# Changing an antibody against a DUF2945 domain-containing protein

Target, a DUF2945 domain-containing protein from Nostocaceae: MAEQFKTGDKVEWKALQGVKTGEVVQKLTSPTNLRGNHIAASVDNPEYVVKSDQTRNEAAHKPDTLKKVEE

Starting antibody Fv, numbered sequentially along each chain: VH: QVQLQQSGPGLVKPSQTLSLTCTVAGGSISGSGYRYSWIRQPAGKGLEWIGRILYTGSTNYNPSLKSRVTISVDTSKNQFSLRLSSVTAEDTAVYYCARRTYSLDESGRITEVWGKGTTVTVSS VL: AIRMTQSPSSLSASVGDRVTITCQASQDIRAWLNWYQQKPGKAPKLLIYVADILQTGVPSRFSGSGFGTDFTFTISSLQPEDIATYYCQQTLTRPYTFGQGTKLEIK

Predicted starting complex, target first:
């Protein structure tokens, strides 16, 4: 059901203009502030912090927006 | 402008190993944003994904072919290759190599380049 | 493996017509779907990726839409050079399966 990721996983996601790539750096299971944004994560609705290959910035992503790049 | 140049024999006997090579011309094979794939198409039929390789040697294969397929990369020759063992008439197809490139700039643009294809016939 | 079913298998249309091709996935693939054009004797060419993003250099008459299992490819005004076979491909889960193709002819 929910996508499951671990630190170091390479991932892709659809953005407005294209496909972005990055690496999972953290799983969030509780409310968190990330770069000034409130992330309403919980155990039942986790989010993943991903470091973008394009911008080098970290942002939280819902699991169903991420695709794991296997290997 | 990058091009993919395919080489390899067009006729292979049953039970032998099909071996094809794809050479990257006009650029380097190395790069974290590159995905190299093999795809095949039997005459008058649809396309089948065989597998892909990264310049690091990391591979993923179509499970239906996994026991017979090996994809490899030789960065010193700017090449990646396909070997398919124990071929039968069902392996007769046009074989394509392709490169997908993920942009590292803000656009997130994807591009693809395909080789021209190699017609492989498996026949006695 | 995820089965991709295209409709129709073939069609004929006149220059200037709006052409619509559909692709249905046997499972939810979210937006991870590509559209390819293949002209006789040539390799496939990527036109649209992740359901609705046009590849650079692809004319604006081509478009895609959809999410989940049902996807649509549209040519808003058919041109003579659009004679080809069109394929969808899902890229969510290995093996990255293609639809069976739609052969497009000009009347």
């Amino acid at each position: 059901m929910a996508e499951q990721f671990k630190t170091g996983d390479k991932v892709e996601w659809k953005a407005l203009q294209g496909v972005k790539t990055g690496e999972v750096v953290q799983k969030l299971t509780s409310p968190t502030n990330l770069r000034g944004n409130h992330i309403a994560a919980s155990v039942d609705n986790p989010e993943y912090v991903v470091k973008s290959d394009q911008t080098r910035n970290e942002a939280a992503h819902k699991p169903d927006t991420l695709k794991k790049v296997e290997e | 402008q990058v091009q993919l140049q395919q080489s390899g024999p067009g006729l292979v006997k049953p039970s032998q190993t099909l071996s094809l090579t794809c050479t990257v011309a006009g650029g380097s094979i190395s790069g974290s944003g590159y995905r190299y794939s093999w795809i095949r198409q039997p005459a008058g039929k649809g396309l089948e994904w065989i597998g892909r390789i990264l310049y690091t040697g990391s591979t993923n294969y179509n499970p239906s072919l996994k026991s017979r397929v090996t994809i490899s990369v030789d960065t010193s020759k700017n090449q990646f290759s396909l070997r398919l063992s124990s071929v039968t008439a069902e392996d007769t197809a046009v074989y394509y190599c392709a490169r997908r490139t993920y942009s590292l700039d803000e656009s997130g643009r994807i591009t693809e380049v395909w080789g021209k294809g190699t017609t492989v016939t498996v026949s006695s | 493996a995820i089965r991709m079913t295209q409709s129709p298998s073939s069609l004929s249309a006149s220059v200037g017509d709006r052409v619509t091709i559909t692709c249905q996935a046997s499972q939810d693939i979210r937006a991870w779907l590509n559209w390819y054009q293949q002209k006789p004797g040539k390799a496939p060419k990527l036109l649209i990726y992740v359901a609705d993003i046009l590849q650079t250099g692809v004319p604006s008459r081509f478009s895609g839409s959809g999410f989940g299992t049902d996807f649509t490819f549209t040519i808003s005004s058919l041109q003579p050079e659009d004679i080809a076979t069109y394929y969808c491909q899902q890229t969510l889960t290995r093996p990255y399966t293609f639809g069976q193709g739609t052969k497009l002819e000009i009347k």

All structures and effects on binding described here were computed, and none has been tested experimentally.

## 1. Light-chain Arg94→Trp

Predicted binding was essentially unchanged by this CDR-L3 change, so the starting design remained the reference. Arg94 had packed against target Glu70 and formed a salt bridge with it, whereas tryptophan only grazed that residue. The salt bridge was apparently dispensable in this setting.

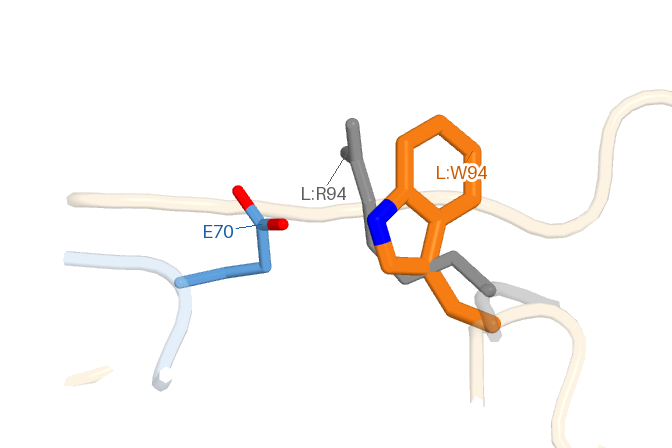
Light-chain Arg94→Trp beside target Glu70, with the old side chain in gray, the new one in orange and target residues in blue. In every panel, a dashed line is a polar contact in that particular model; the text follows the consensus of the predictions, so the two can differ.

## 2. Light-chain Leu92→Tyr

Tyrosine at this CDR-L3 position left predicted binding about the same and was not kept. Leu92 had rested against target Lys67, whose side chain is largely hydrocarbon despite its charged tip. The larger ring made only marginal contact with target Lys67 and Met1.

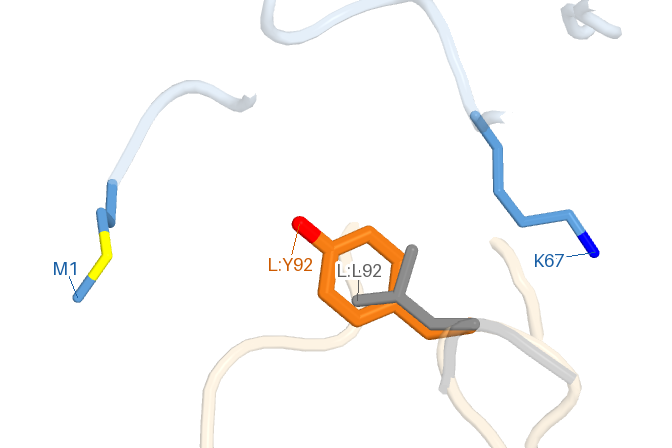
Light-chain Leu92→Tyr with target Met1 and Lys67.

## 3. Heavy-chain Thr111→Lys

This CDR-H3 change was expected to enhance affinity, and the design became the reference. Neither residue held a steady contact with the target. Elsewhere, heavy-chain Ser107 gained a backbone-to-backbone hydrogen bond with target Gly18, while heavy-chain Tyr102 lost its hydrogen bond to target Glu12 and heavy-chain Ile110 stopped packing on target Val19. Lysine may have acted indirectly, by altering how the loop sat.

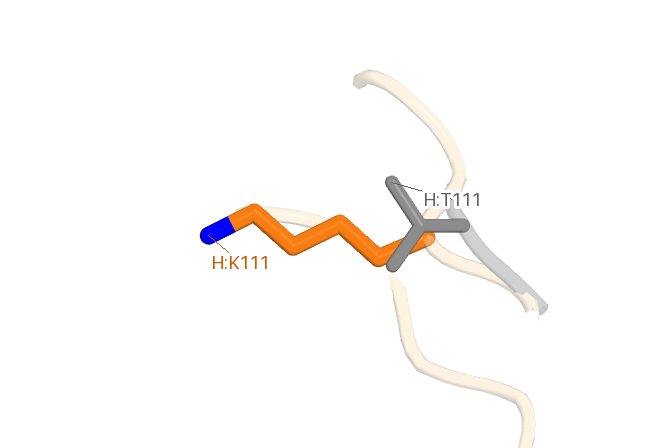
Heavy-chain Thr111→Lys, with no target residue near enough to draw.

## 4. Heavy-chain Glu106→Asp

Shortening this CDR-H3 side chain reduced predicted binding. Both residues hydrogen-bonded through their backbone to target Lys20, but only glutamate also packed against target Thr55. With the charge preserved, the loss probably reflected aspartate's shorter reach.

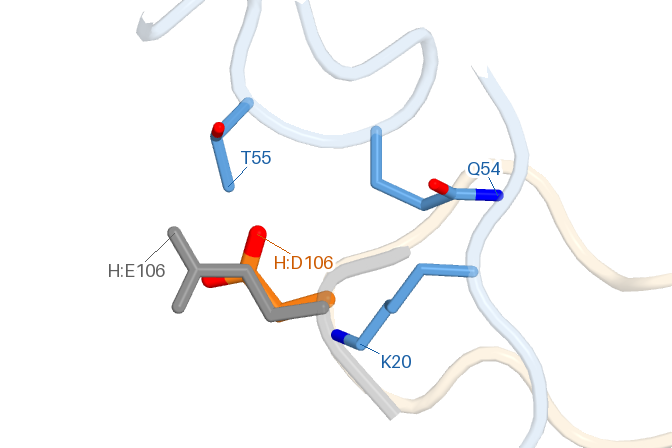
Heavy-chain Glu106→Asp with target Lys20, Gln54 and Thr55.

## 5. Heavy-chain Ser103→Gly

Glycine here was expected to reduce affinity. The backbone of Ser103, in CDR-H3, had hydrogen-bonded to target Gln54, while glycine merely brushed target Gln54 and Thr21. The bond between heavy-chain Ser107 and target Gly18 also disappeared, suggesting that the loop was less well held without the serine side chain.

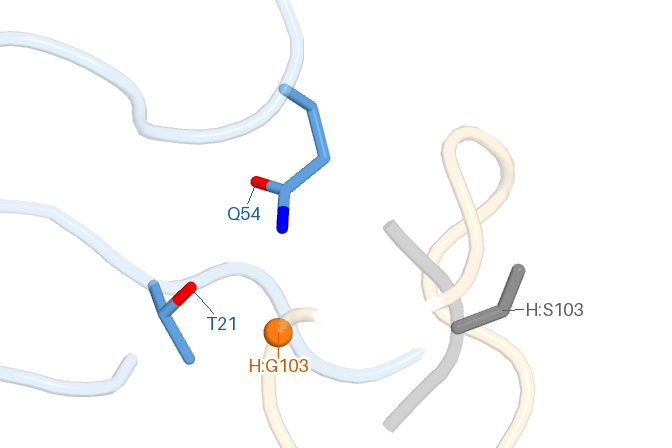
Heavy-chain Ser103→Gly with target Thr21 and Gln54, the old binder laid onto the new pose.

## 6. Heavy-chain Tyr102→Phe

Predicted binding was reduced when this CDR-H3 ring lost its hydroxyl. Both rings packed against target Glu12, Val19 and Thr21, so the contacts did not explain the difference. The hydroxyl had bonded to Glu12 in the starting design, though not in the reference, and may still have suited this partly polar surface.

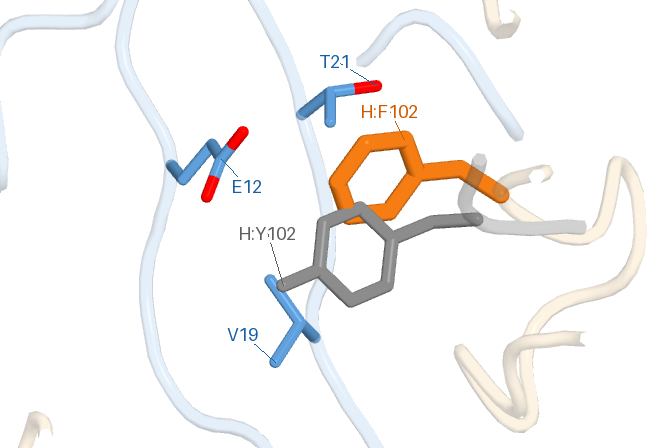
Heavy-chain Tyr102→Phe with target Glu12, Val19 and Thr21.

## 7. Light-chain Tyr49→Pro

This framework change was expected to reduce affinity sharply. Tyr49 had lain against target Gly18 and Val19, but proline made no lasting contact. Heavy-chain Ile110 regained its packing on Val19, while heavy-chain Ser103 and Ser107 lost their bonds to target Gln54 and Gly18. Removing the ring and restricting the backbone probably disturbed neighboring CDR-H3 as well.

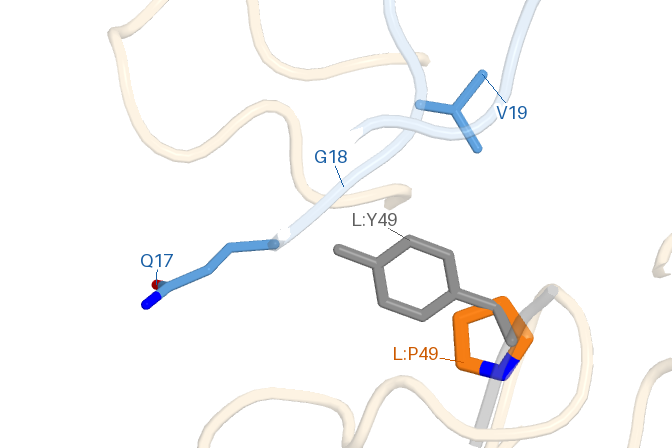
Light-chain Tyr49→Pro with target Gln17, Gly18 and Val19.

## 8. Heavy-chain Arg109→Tyr

Predicted binding fell steeply with tyrosine at this CDR-H3 position. Neither side chain touched the target consistently. Heavy-chain Tyr102 recovered its hydrogen bond to target Glu12, but heavy-chain Ser107 lost its bond to target Gly18. Arginine may have supported the loop's shape, although the contacts alone did not account for so large an effect.

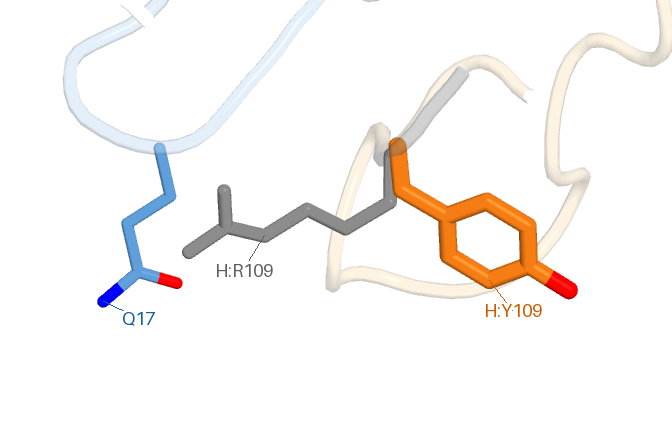
Heavy-chain Arg109→Tyr near target Gln17.

## 9. Light-chain Val50→Gln

A large reduction in affinity was expected from this CDR-L2 change. Val50 had packed against target Lys14 and Val19 and made a backbone hydrogen bond to Lys14. The glutamine design could not be placed reliably on the target, so its contacts were unknown. A longer, polar side chain plausibly fitted poorly where a compact, nonpolar one had sat.

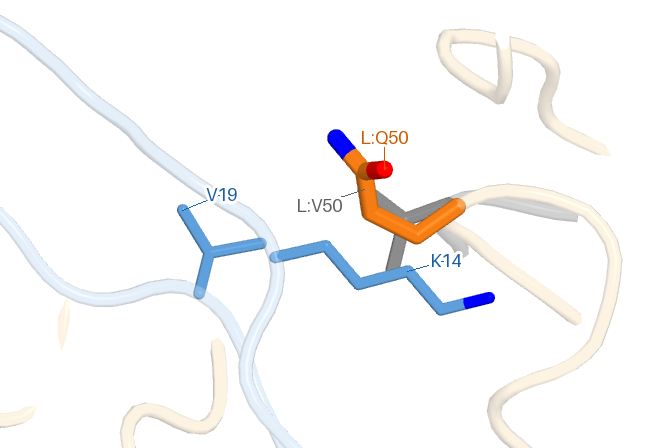
Light-chain Val50→Gln with target Lys14 and Val19.

## 10. Light-chain Thr91→Asp

Aspartate at this CDR-L3 position reduced predicted binding. It kept the backbone hydrogen bond to target Lys67 and added a salt bridge to the same residue. Meanwhile, heavy-chain Ser107 lost its bond to target Gly18 and heavy-chain Tyr102 regained its bond to target Glu12. The new charge pair apparently did not make up for losing threonine's shape or for the shift in CDR-H3.

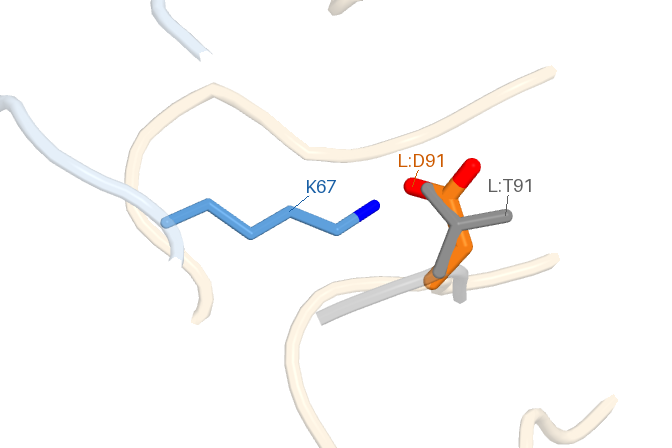
Light-chain Thr91→Asp with target Lys67.

## 11. Heavy-chain Ser58→Asp

Predicted binding was greatly reduced by this CDR-H2 change. Ser58 had hydrogen-bonded to the backbone of target Glu71, which aspartate scarcely reached. Heavy-chain Tyr102 regained its bond to target Glu12, without rescuing the design. Aspartate lacks serine's hydroxyl donor, and its negative charge was probably unwelcome beside the target's acidic end, Glu70 and Glu71.

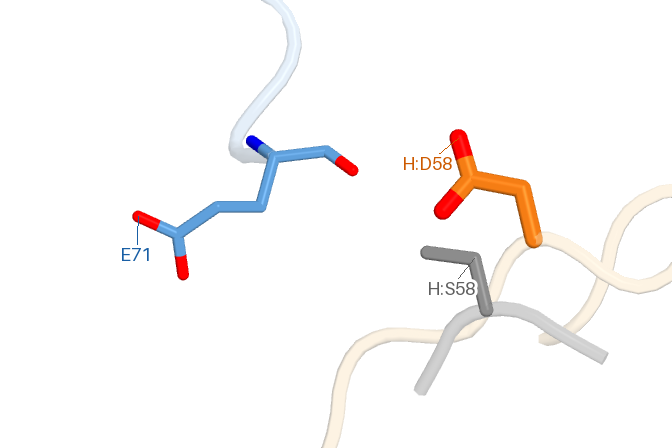
Heavy-chain Ser58→Asp with target Glu71.

## 12. Heavy-chain Arg109→Leu

Leucine was expected to reduce affinity, though less severely than tyrosine had. It made faint contact with target Gln17, where arginine had no steady partner, and heavy-chain Ser107 again lost its bond to target Gly18. Both replacements removed a positive charge and cost that bond, consistent with an indirect role for arginine in CDR-H3.

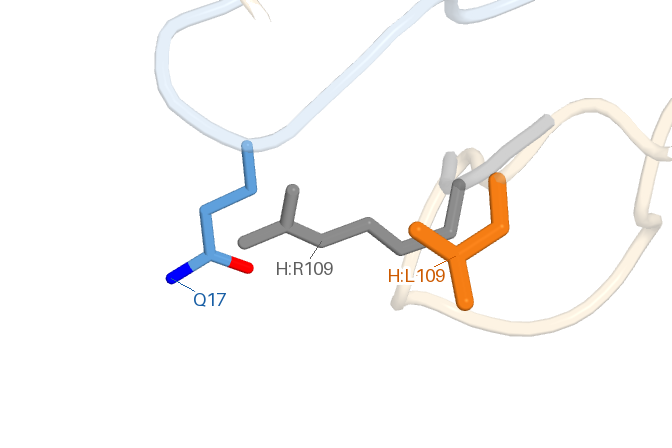
Heavy-chain Arg109→Leu near target Gln17.

## 13. Light-chain Thr91→Ser

Even this conservative change reduced predicted binding. The backbone hydrogen bond to target Lys67 survived, so the contacts offered no explanation. Serine and aspartate both lack threonine's branching methyl group, which may have helped CDR-L3 hold its shape.

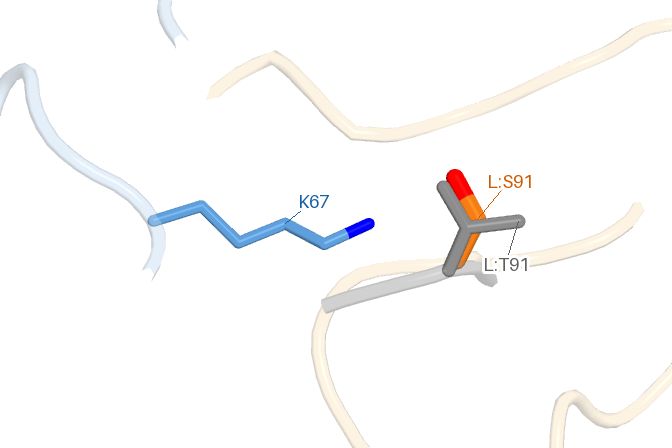
Light-chain Thr91→Ser with target Lys67.

## 14. Light-chain Trp32→Arg

This CDR-L1 change was expected to reduce affinity severely. Trp32 had covered target Glu12, Trp13, Val19 and Lys67, and with arginine no dependable pose emerged. A flexible, charged side chain probably could not replace the broad ring, and target Lys67 may have repelled it.

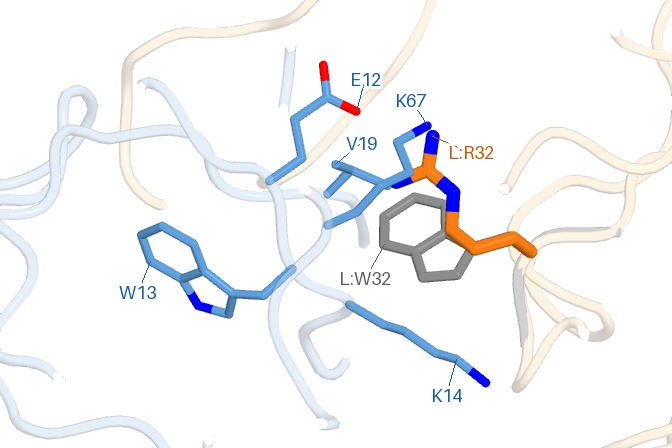
Light-chain Trp32→Arg, laid onto the earlier design's pose, with target Glu12, Trp13, Lys14, Val19 and Lys67.

## 15. Light-chain Leu92→His

With histidine here, predicted binding was reduced. Leucine's packing against target Lys67 dwindled to a glancing contact. Tyrosine had loosened the same contact without a penalty, albeit against an earlier reference, so lost packing was not a full explanation. Histidine's smaller, more polar ring may have been the poorer substitute.

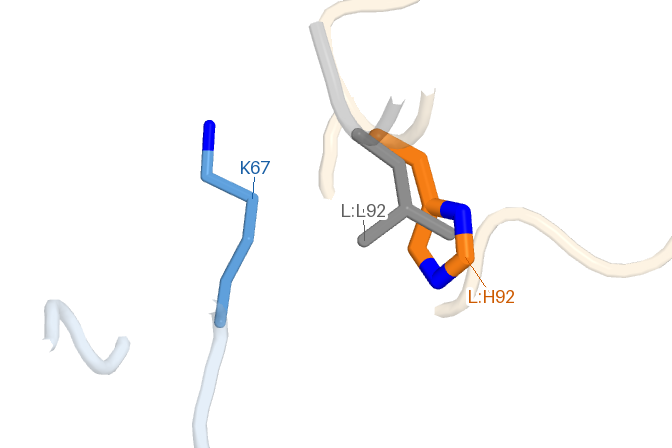
Light-chain Leu92→His with target Lys67.

## 16. Heavy-chain Gly33→Leu

Predicted binding was improved by this CDR-H1 change, which was carried forward with heavy-chain Lys111 as the new reference. Neither glycine nor leucine contacted the target steadily. However, heavy-chain Arg35 gained a hydrogen bond to the backbone of target Glu70, and heavy-chain Arg52 gained packing and a salt bridge with that residue. Light-chain Trp32 lost its contact with target Val19. Leucine may have restrained the loop and helped position the two arginines.

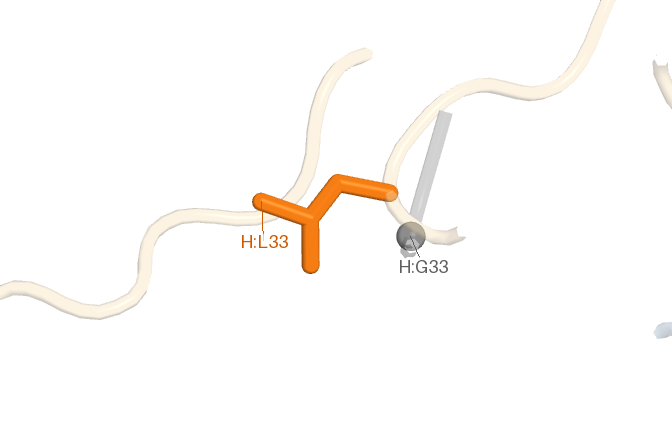
Heavy-chain Gly33→Leu, with no target residue near enough to draw.

## 17. Heavy-chain Ser103→Ala

Alanine was expected to reduce affinity, and the reference stood. The backbone hydrogen bond to target Gln54 remained, but heavy-chain Leu104 lost its packing on target Asp53 and heavy-chain Ser107 lost its bond to target Gly18. Since glycine had also been unfavorable, serine's hydroxyl probably helped organize CDR-H3.

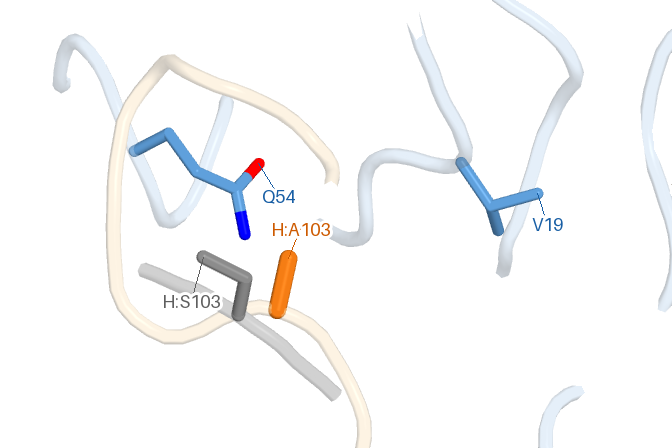
Heavy-chain Ser103→Ala with target Val19 and Gln54.

## What the predictions favor for this target

Design 16 was the best overall. It carried heavy-chain Thr111→Lys and Gly33→Leu, had a confidently modeled interface, and was predicted to bind far better than the starting design.

Final sequence: VH: QVQLQQSGPGLVKPSQTLSLTCTVAGGSISGSLYRYSWIRQPAGKGLEWIGRILYTGSTNYNPSLKSRVTISVDTSKNQFSLRLSSVTAEDTAVYYCARRTYSLDESGRIKEVWGKGTTVTVSS VL: AIRMTQSPSSLSASVGDRVTITCQASQDIRAWLNWYQQKPGKAPKLLIYVADILQTGVPSRFSGSGFGTDFTFTISSLQPEDIATYYCQQTLTRPYTFGQGTKLEIK

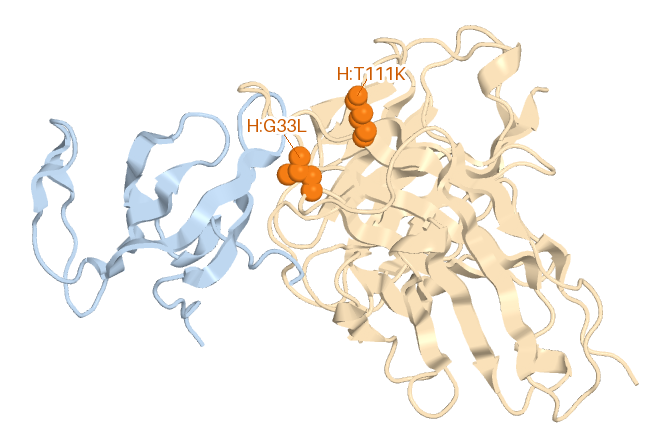
The final complex, with the target in pale blue, the binder in pale orange and side chains that differ from the start as orange spheres.

The predictions favor aromatic and compact nonpolar side chains over target Glu12 to Thr21, supplied by light-chain Trp32, Tyr49 and Val50 and by heavy-chain Tyr102 with its hydroxyl intact. Alongside them, heavy-chain Glu106, Ser107 and Gly108 made backbone hydrogen bonds to target Lys20, Gly18 and Val19. The models preferred Ser103, Glu106, Arg109 and Lys111 in that loop, and Leu33 in CDR-H1. Both retained changes lay outside direct contact, so positions supporting the loops deserve attention.

At target Lys67, the predictions favor light-chain Thr91, with leucine or possibly tyrosine at position 92. The acidic end, target Glu70 and Glu71, suited positive charges and hydrogen-bond donors such as heavy-chain Arg35, Arg52 and Ser58, although light-chain Arg94 was replaceable in the starting design.

The models argue against placing an acid beside target Glu71, trimming the CDR-H3 side chains at positions 102, 103 and 106, or pursuing a salt bridge to target Lys67 from light-chain position 91. They also strongly disfavor replacing the light chain's central packing residues with the charged, polar or proline side chains tried here.